Antibody Fv substitutions against an anti-sigma factor antagonist

This site on the anti-sigma factor antagonist from Bacillota bacterium posed a problem of mixed chemistry. Exposed hydrophobic side chains lay among acidic loops, small polar residues and basic helical surfaces, so a binder had to cover nonpolar patches while accommodating charges of both signs.

Target sequence: MDIAIRRKRNALIVSLDGELDLATAAEVKERVDAALAANAKVNHLIWDLEKVGFIDSSGLAVLLGRYKEIQARSGKVIALRALEPVRRVLTMAGMERIMQFADTEEQALAQIGGKR

Starting Fv: VH: QVQLLESGGKLVKPGGSLRLSCAASGFTFSDSAMIWIRQAPGKGLEWISYISGRRGRKIYADSLMGRFTISRDNAKNSLYLQMNSLRTEDTAVYYCARVYFGSDAEYGYDDDSIHWGQGTLVTVSS VL: DIVMTQSPLSLPVTPGEPASISCRSSQSLEDDDGINLLEWYLQKPGQSPQLLIYLVAIRVSGVPDRFSGSGSGTDFTLKISRVEAEDAGVYYCMQIYESRMTFGGGTKVEIK

Predicted structure:
Amino acid sequence: MDIAIRRKRNALIVSLDGELDLATAAEVKERVDAALAANAKVNHLIWDLEKVGFIDSSGLAVLLGRYKEIQARSGKVIALRALEPVRRVLTMAGMERIMQFADTEEQALAQIGGKR
Amino acid sequence: QVQLLESGGKLVKPGGSLRLSCAASGFTFSDSAMIWIRQAPGKGLEWISYISGRRGRKIYADSLMGRFTISRDNAKNSLYLQMNSLRTEDTAVYYCARVYFGSDAEYGYDDDSIHWGQGTLVTVSS
Amino acid sequence: DIVMTQSPLSLPVTPGEPASISCRSSQSLEDDDGINLLEWYLQKPGQSPQLLIYLVAIRVSGVPDRFSGSGSGTDFTLKISRVEAEDAGVYYCMQIYESRMTFGGGTKVEIK
């Protein structure tokens, strides 16, 4: 799993390349938690999922756990470029109730800024 | 349609070695994590090993004591289990399984959450 | 390794009646975010096992809503509100909290 983390204003943009699964979930969790802890002014989280080809329950738990942290910061979670089959897994798991979907980074940033 | 077919199970003597194969079709094999699970006659399920899709990270059950090796060949859509130093307690049906939450992204798939092969019997007996 | 203990081992059920299966883990399956990493599987007679429920309570697509999961920490329950003939088989809980996944011993549901 390749993990790239960027900050843009009050959003943390996490780009993942590989599988978000049992074998990688702990590393992703640790890296994102460290970045959130180091950036107390960050309220929002954007998951760039374009290069994620697979997700399991361990991966969903990582997404849910980070949603709880962002919710505590009164922010939003955006799933950016979630493609099939990952998009369908997220939908079937009900993740649309806790995150928004975006097709471009510009769209994701607009969703954050356009509401507050 | 997803298909997984295990092969290579046979009668072997204690201390012997055996390699199991799992042929996969109907999905993008290189994107799926795979597992081996076994079931001794009349007993419950026992997880054996896990291998991730693209990076091939491997995880093993402690009970195997380093005797088993999982591997995959993504070009051949195949999963393998090398079993060494076999013991009578290794007698079981061995299943390969695709680890996937399954939503049907393509019309015509049934339930894609997990797909298991039909199993191959390994008997370890003197 | 995390030991998963199921009860009962055998559960005869009259069609249309509820069924309840207990699963207990030797340590908490709750992660730092309060998420419990437990799954339920069904192995029907003569078939390979199938996933029913993940993350304690989320049903896999196509699993009827008569199946429900609950619990946290070390104690988990699978309930079938009205058992049907097709529900016969062996039910397993499995933890994915550690990368070394372990199954419970199984609960055989029999239709009387």

All structures and binding effects were computed, and none was measured. Numbering runs sequentially along each chain, with binder residues marked heavy or light. Each trial was made from and compared with the template, the best design up to that point.

1. The trial put isoleucine in place of heavy Asp31, which grazed target Gly53 and Phe54, and valine in place of light Ile96, which rested against target Leu22. For predicted binding, the pair was neutral, and the template was kept. Heavy Ile31 settled against target Gly53, while light Val96 only skimmed target Leu22, Ser57 and Ser58. A small packing gain may have offset a small loss.

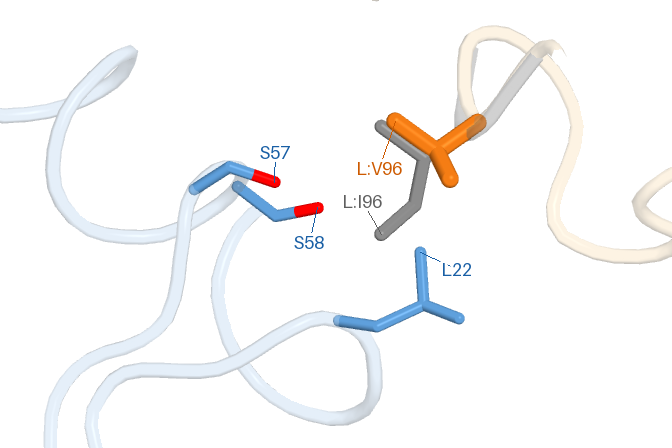
Valine in place of light Ile96 near target Leu22, Ser57 and Ser58, with the old side chain gray, the new one orange and target residues blue. Here and below, any dashes link polar atoms that lie close in one sampled model; the discussion ignores those that don't recur across predictions.

2. Lysine went in place of heavy Ser30, which had no stable contact, and tyrosine in place of light Ile35, which lay against target Ala61 and Leu64. With these substitutions, the modelled association seemed to deteriorate. The variant could not be placed reliably, so its contacts were unknown. Tyrosine may have been too bulky for that helix face.

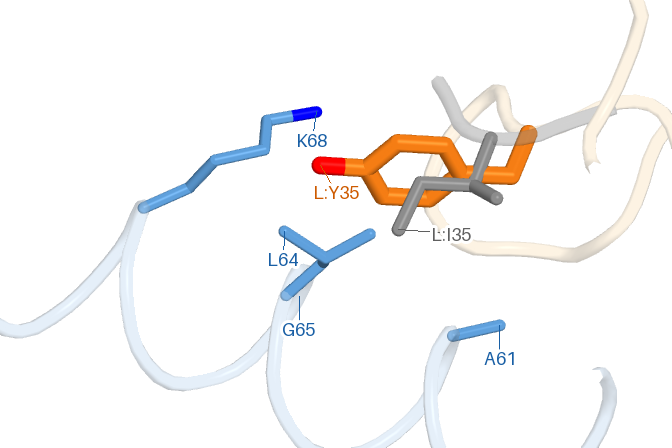
Tyrosine in place of light Ile35, with target Ala61, Leu64, Gly65 and Lys68.

3. Lysine in place of heavy Arg55 was paired with leucine in place of heavy Phe101. The arginine had touched target Met1, and the phenylalanine target Asp56 and Val89. Here predicted binding got far better, and the variant became the template. Heavy Lys55 made a backbone hydrogen bond to target Glu19, while heavy Leu101 kept the ring's partners and added target Ser57 and Leu60. A branched aliphatic chain may have fitted better than a flat ring, though neither substitution was tested alone.

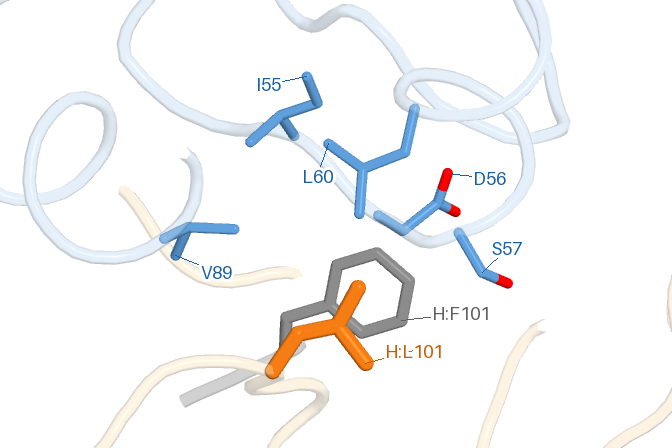
Leucine in place of heavy Phe101, with target Asp56, Ser57, Leu60 and Val89.

4. Glycine went in place of heavy Tyr50, which hydrogen-bonded to target Asp21 and covered Leu22, and valine in place of light Asp31, which brushed target Ala61. In brief, the prediction was far worse. No dependable complex emerged. Losing both the tyrosine's polar and nonpolar contacts was a plausible cause, although the valine could have contributed.

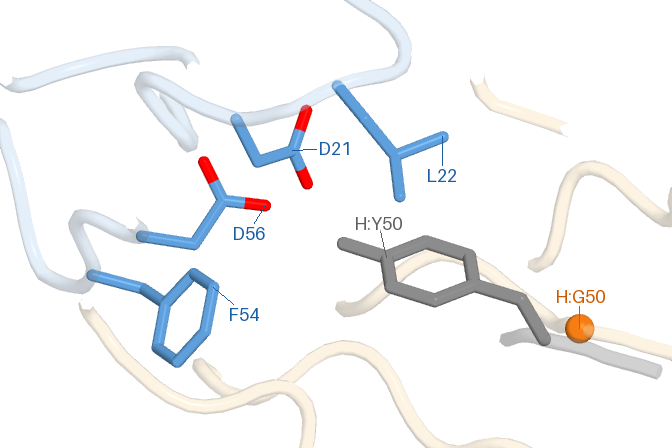
Glycine in place of heavy Tyr50, overlaid on the template's pose, with target Asp21, Leu22, Phe54 and Asp56.

5. Asparagine in place of heavy Asp31 accompanied valine in place of heavy Leu101. The aspartate had grazed target Gly53 and Phe54, and the leucine had met target Asp56, Ser57, Leu60 and Val89. For predicted binding, the pair was detrimental. Heavy Asn31 contacted target Gly53 and some packing appeared elsewhere, but heavy Val101 retained only target Asp56 and Ser57. Valine was probably too short to reach the hydrophobic partners.

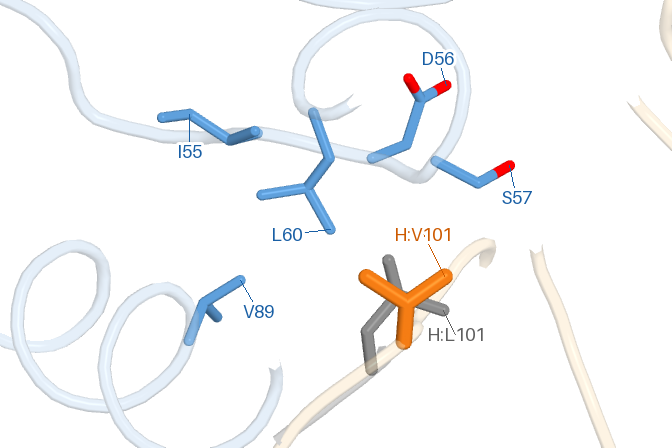
Valine in place of heavy Leu101, with target Asp56, Ser57, Leu60 and Val89.

6. Arginine went in place of heavy Lys55, which had a backbone hydrogen bond to target Glu19, and lysine in place of light Ile58, which skimmed target Ala93. With both present, the computed association seemed to weaken. Heavy Arg55 traded its bond for contact with target Met1 and a salt bridge to Asp2, and light Lys58 hydrogen-bonded to the backbone of target Ala93. These contacts did not explain the decline.

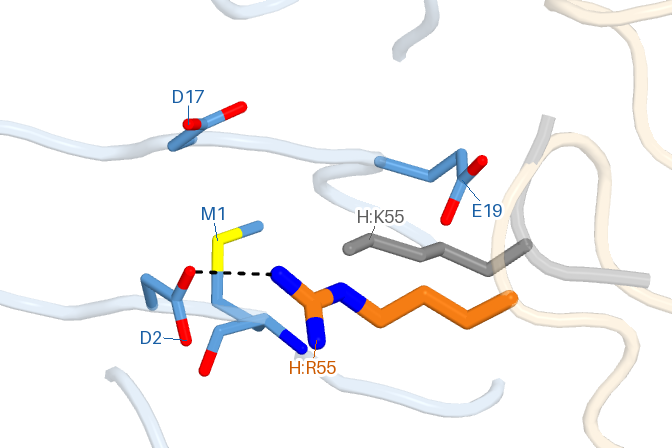
Arginine in place of heavy Lys55, with target Met1, Asp2, Asp17 and Glu19.

7. The trial put phenylalanine in place of heavy Ser103, which touched target Met92, and glutamate in place of light Asp32, which formed a salt bridge with target Lys29. When it came to this pair, predicted binding got far worse. Heavy Phe103 lay against target Pro85 and Arg88 instead, while light Glu32 kept the bridge but approached target Asp33. Contacts shifted elsewhere too, with light Ile96 leaving target Leu22. Charge repulsion and displacement by the ring were both possible causes.

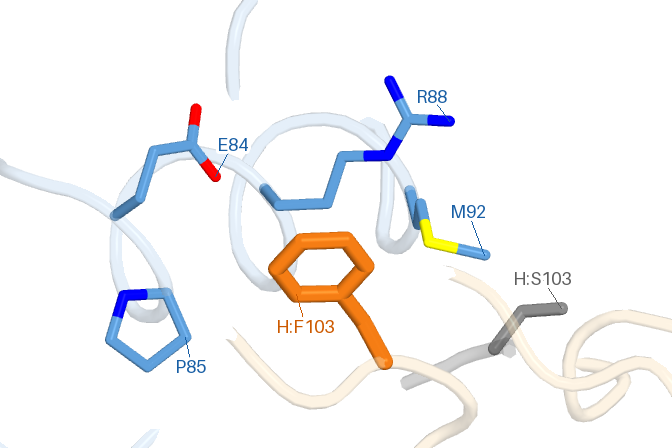
Phenylalanine in place of heavy Ser103, the template overlaid on the new pose, with target Glu84, Pro85, Arg88 and Met92.

8. Tryptophan went in place of both heavy Tyr100, which hydrogen-bonded to target Arg88, and light Tyr54, a framework residue lying against target Ser57 and Leu60. Summed up, the prediction was much worse. The binding geometry became uncertain. At least one position may have lacked room for the larger ring.

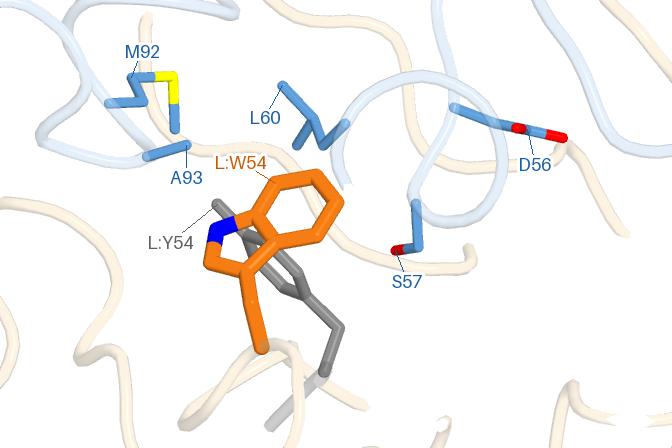
Tryptophan in place of light Tyr54, with target Ser57, Leu60, Met92 and Ala93.

9. Leucine in place of heavy Gly53 came with valine in place of light Ile58. The old residues had only brushed target Glu19 and Ala93, respectively. For predicted binding, the combination was strongly detrimental. There was no trustworthy placement to interpret, but glycine may have allowed a CDR-H2 conformation that leucine disfavored.

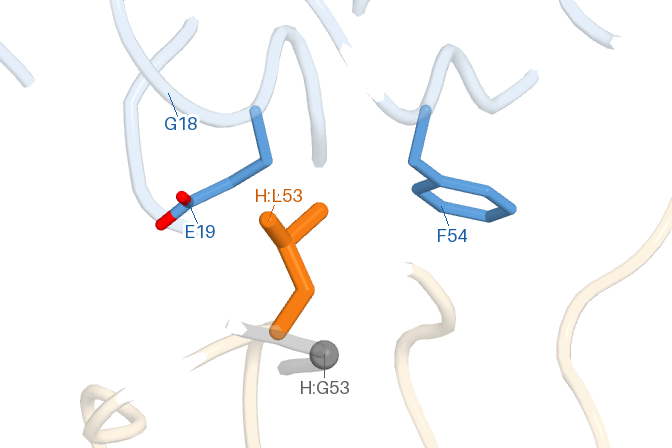
Leucine in place of heavy Gly53, with target Gly18, Glu19 and Phe54.

10. Glycine went in place of heavy Arg54, which made a backbone hydrogen bond to target Glu19, and isoleucine in place of heavy Arg57, which touched target Ala23. With this pair, the modelled association seemed to deteriorate. Both contacts survived, but heavy Asp31 came close to target Glu19, and light Ile96 shifted from target Leu22 to Ser57. Removing two positive charges beside an acidic surface probably reduced the attraction.

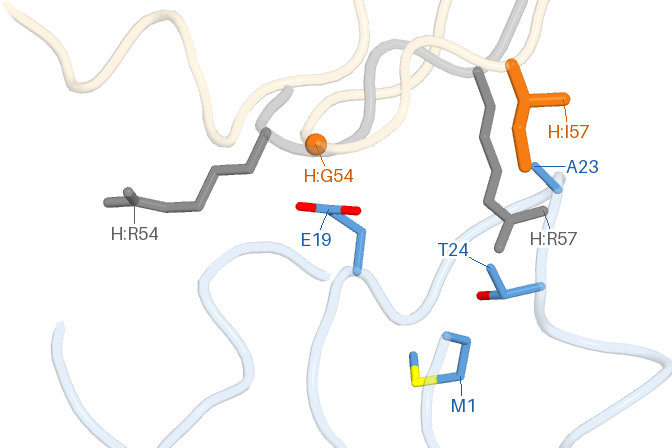
Glycine in place of heavy Arg54 and isoleucine in place of heavy Arg57, with target Met1, Glu19, Ala23 and Thr24.

11. Arginine in place of heavy Lys55, with its backbone bond to target Glu19, was now paired with lysine in place of light Ile96, which rested on target Leu22. This time predicted binding got better, and both entered the template. Heavy Arg55 kept that bond, adding a salt bridge to target Asp2 and a hydrogen bond to the Asp17 backbone. Light Lys96 still covered target Leu22, but also formed a salt bridge with Asp56 and hydrogen-bonded to Ser57. Since the same arginine had accompanied a decline in trial 6, the lysine, with its nonpolar stem and charged tip, was the likelier contributor.

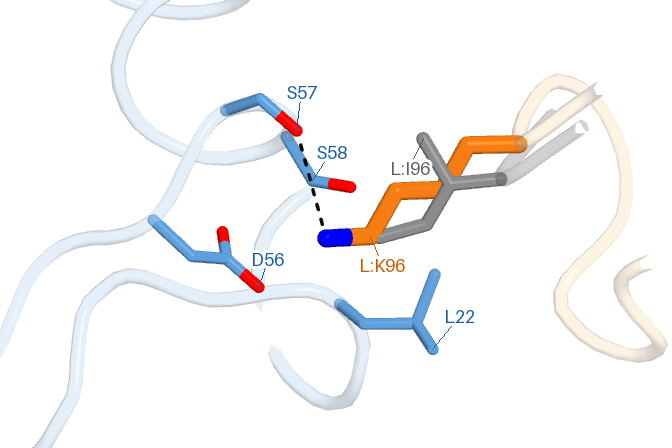
Lysine in place of light Ile96, with target Leu22, Asp56, Ser57 and Ser58.

12. Aspartate went in place of heavy Ser103, which touched target Met92, and lysine in place of light Glu98, which had no lasting contact. In a word, the prediction was better, and both were carried forward. Heavy Asp103 stayed against target Met92 and formed a salt bridge with Arg88, while light Lys98 found no steady partner. Light Leu37 gained target Ser57 and Ser58, and heavy Leu101 lost target Leu60. The new bridge was the simplest explanation, though a longer-range effect of the charge reversal remained possible.

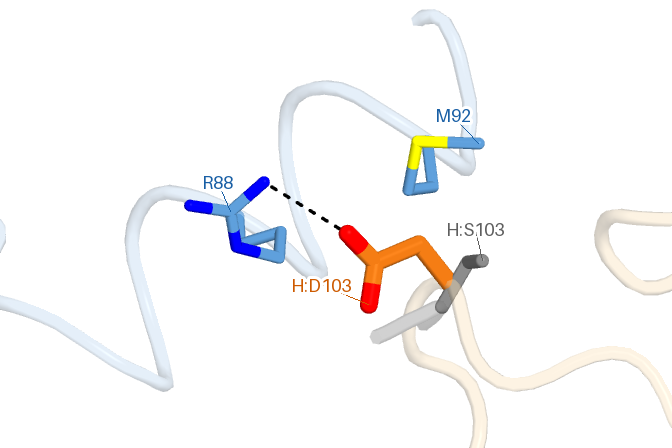
Aspartate in place of heavy Ser103, with target Arg88 and Met92.

13. The trial put arginine in place of heavy Gly53, which grazed target Glu19, and threonine in place of heavy Arg55, which engaged target Asp2, Asp17 and Glu19. For predicted binding, the pair was detrimental. Heavy Arg53 formed a salt bridge with target Glu19 and touched target Gly53 and Phe54. Heavy Thr55 made no stable contact, however, and heavy Arg54 lost its backbone bond. The relocated charge apparently could not replace the original network.

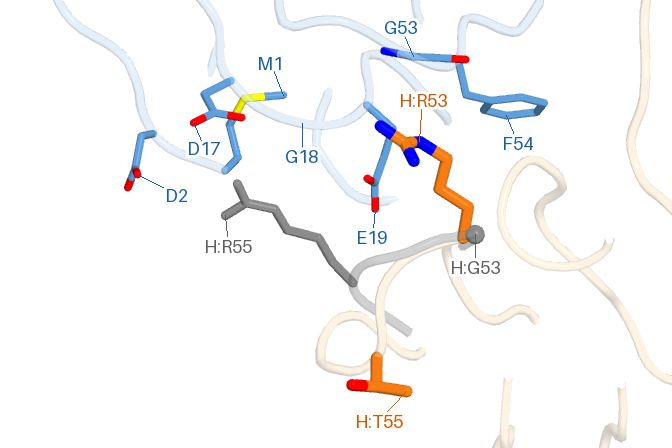
Arginine in place of heavy Gly53 and threonine in place of heavy Arg55, with target Asp2, Asp17, Glu19 and Phe54.

14. Tyrosine went in place of light Glu39, which hydrogen-bonded to target Ser57, and methionine in place of light Lys96, which engaged target Leu22, Asp56 and Ser57. With these substitutions, the computed association seemed to deteriorate sharply. Light Tyr39 still bonded to target Ser57, but light Met96 kept only target Leu22, and heavy Leu101 and light Leu37 lost packing. The missing salt bridge probably mattered, perhaps alongside crowding by the tyrosine.

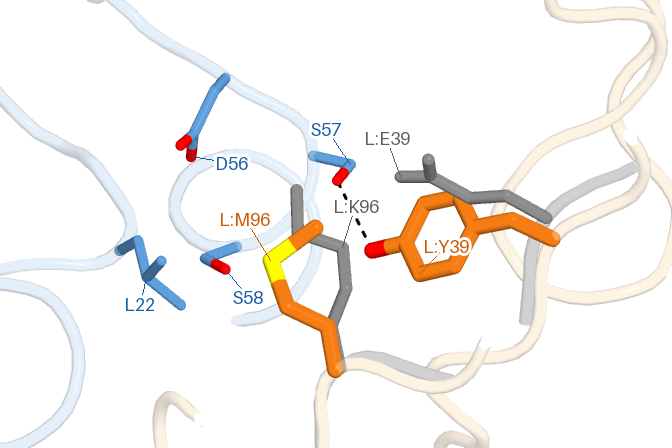
Tyrosine in place of light Glu39 and methionine in place of light Lys96, with target Leu22, Asp56, Ser57 and Ser58.

15. Threonine in place of heavy Ser32, which brushed target Phe54, accompanied asparagine in place of light Lys96, the partner of target Leu22, Asp56 and Ser57. As for this pair, predicted binding got worse. Heavy Thr32 remained marginal, and light Asn96 kept only the hydrogen bond to target Ser57. Polarity alone seemed insufficient without lysine's charge and reach.

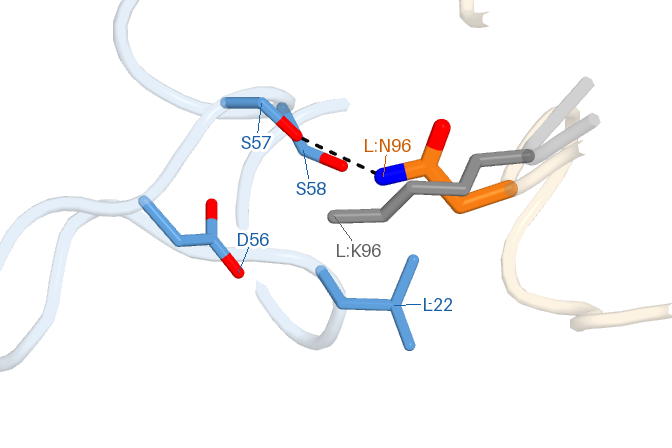
Asparagine in place of light Lys96, with target Leu22, Asp56, Ser57 and Ser58.

The best design came from trial 12, with a confidently modelled interface and far better predicted binding than the start. It carried heavy Leu101 and Asp103 and light Lys96 and Lys98, while heavy position 55 had returned to arginine.

Final Fv: VH: QVQLLESGGKLVKPGGSLRLSCAASGFTFSDSAMIWIRQAPGKGLEWISYISGRRGRKIYADSLMGRFTISRDNAKNSLYLQMNSLRTEDTAVYYCARVYLGDDAEYGYDDDSIHWGQGTLVTVSS VL: DIVMTQSPLSLPVTPGEPASISCRSSQSLEDDDGINLLEWYLQKPGQSPQLLIYLVAIRVSGVPDRFSGSGSGTDFTLKISRVEAEDAGVYYCMQKYKSRMTFGGGTKVEIK

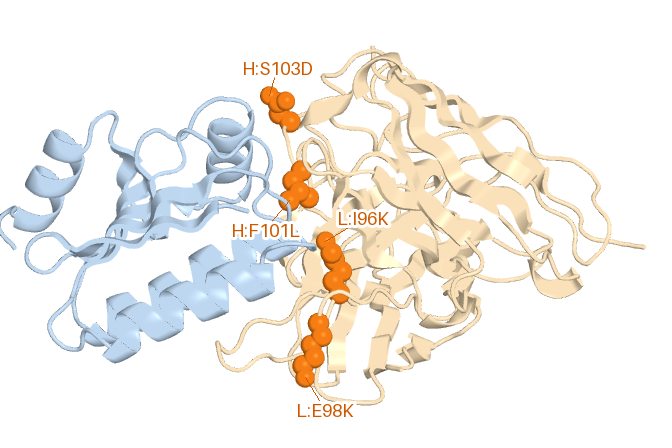
The final complex, with the target pale blue, the binder pale orange and side chains that differ from the start as orange spheres.

The predictions favored locally matched charges around closely fitted packing. At the center, that meant lysine at light 96, spanning target Leu22, Asp56 and Ser57, and leucine at heavy 101, reaching target Val89. Further out, it meant a basic CDR-H2 facing target Asp2, Asp17 and Glu19, and aspartate at heavy 103 facing target Arg88. The best model also retained light Asp32 and Asp33 at the basic patch of target Lys29 and Arg66, light Glu39 at target Ser57, and packing by heavy Tyr50, light Tyr54 and light Ile35. The predictions disfavored stripping those charges, shortening heavy Tyr50 or Leu101, replacing heavy Gly53, and adding aromatic bulk against the helices. Because substitutions always came in pairs, each single-position preference remained an inference.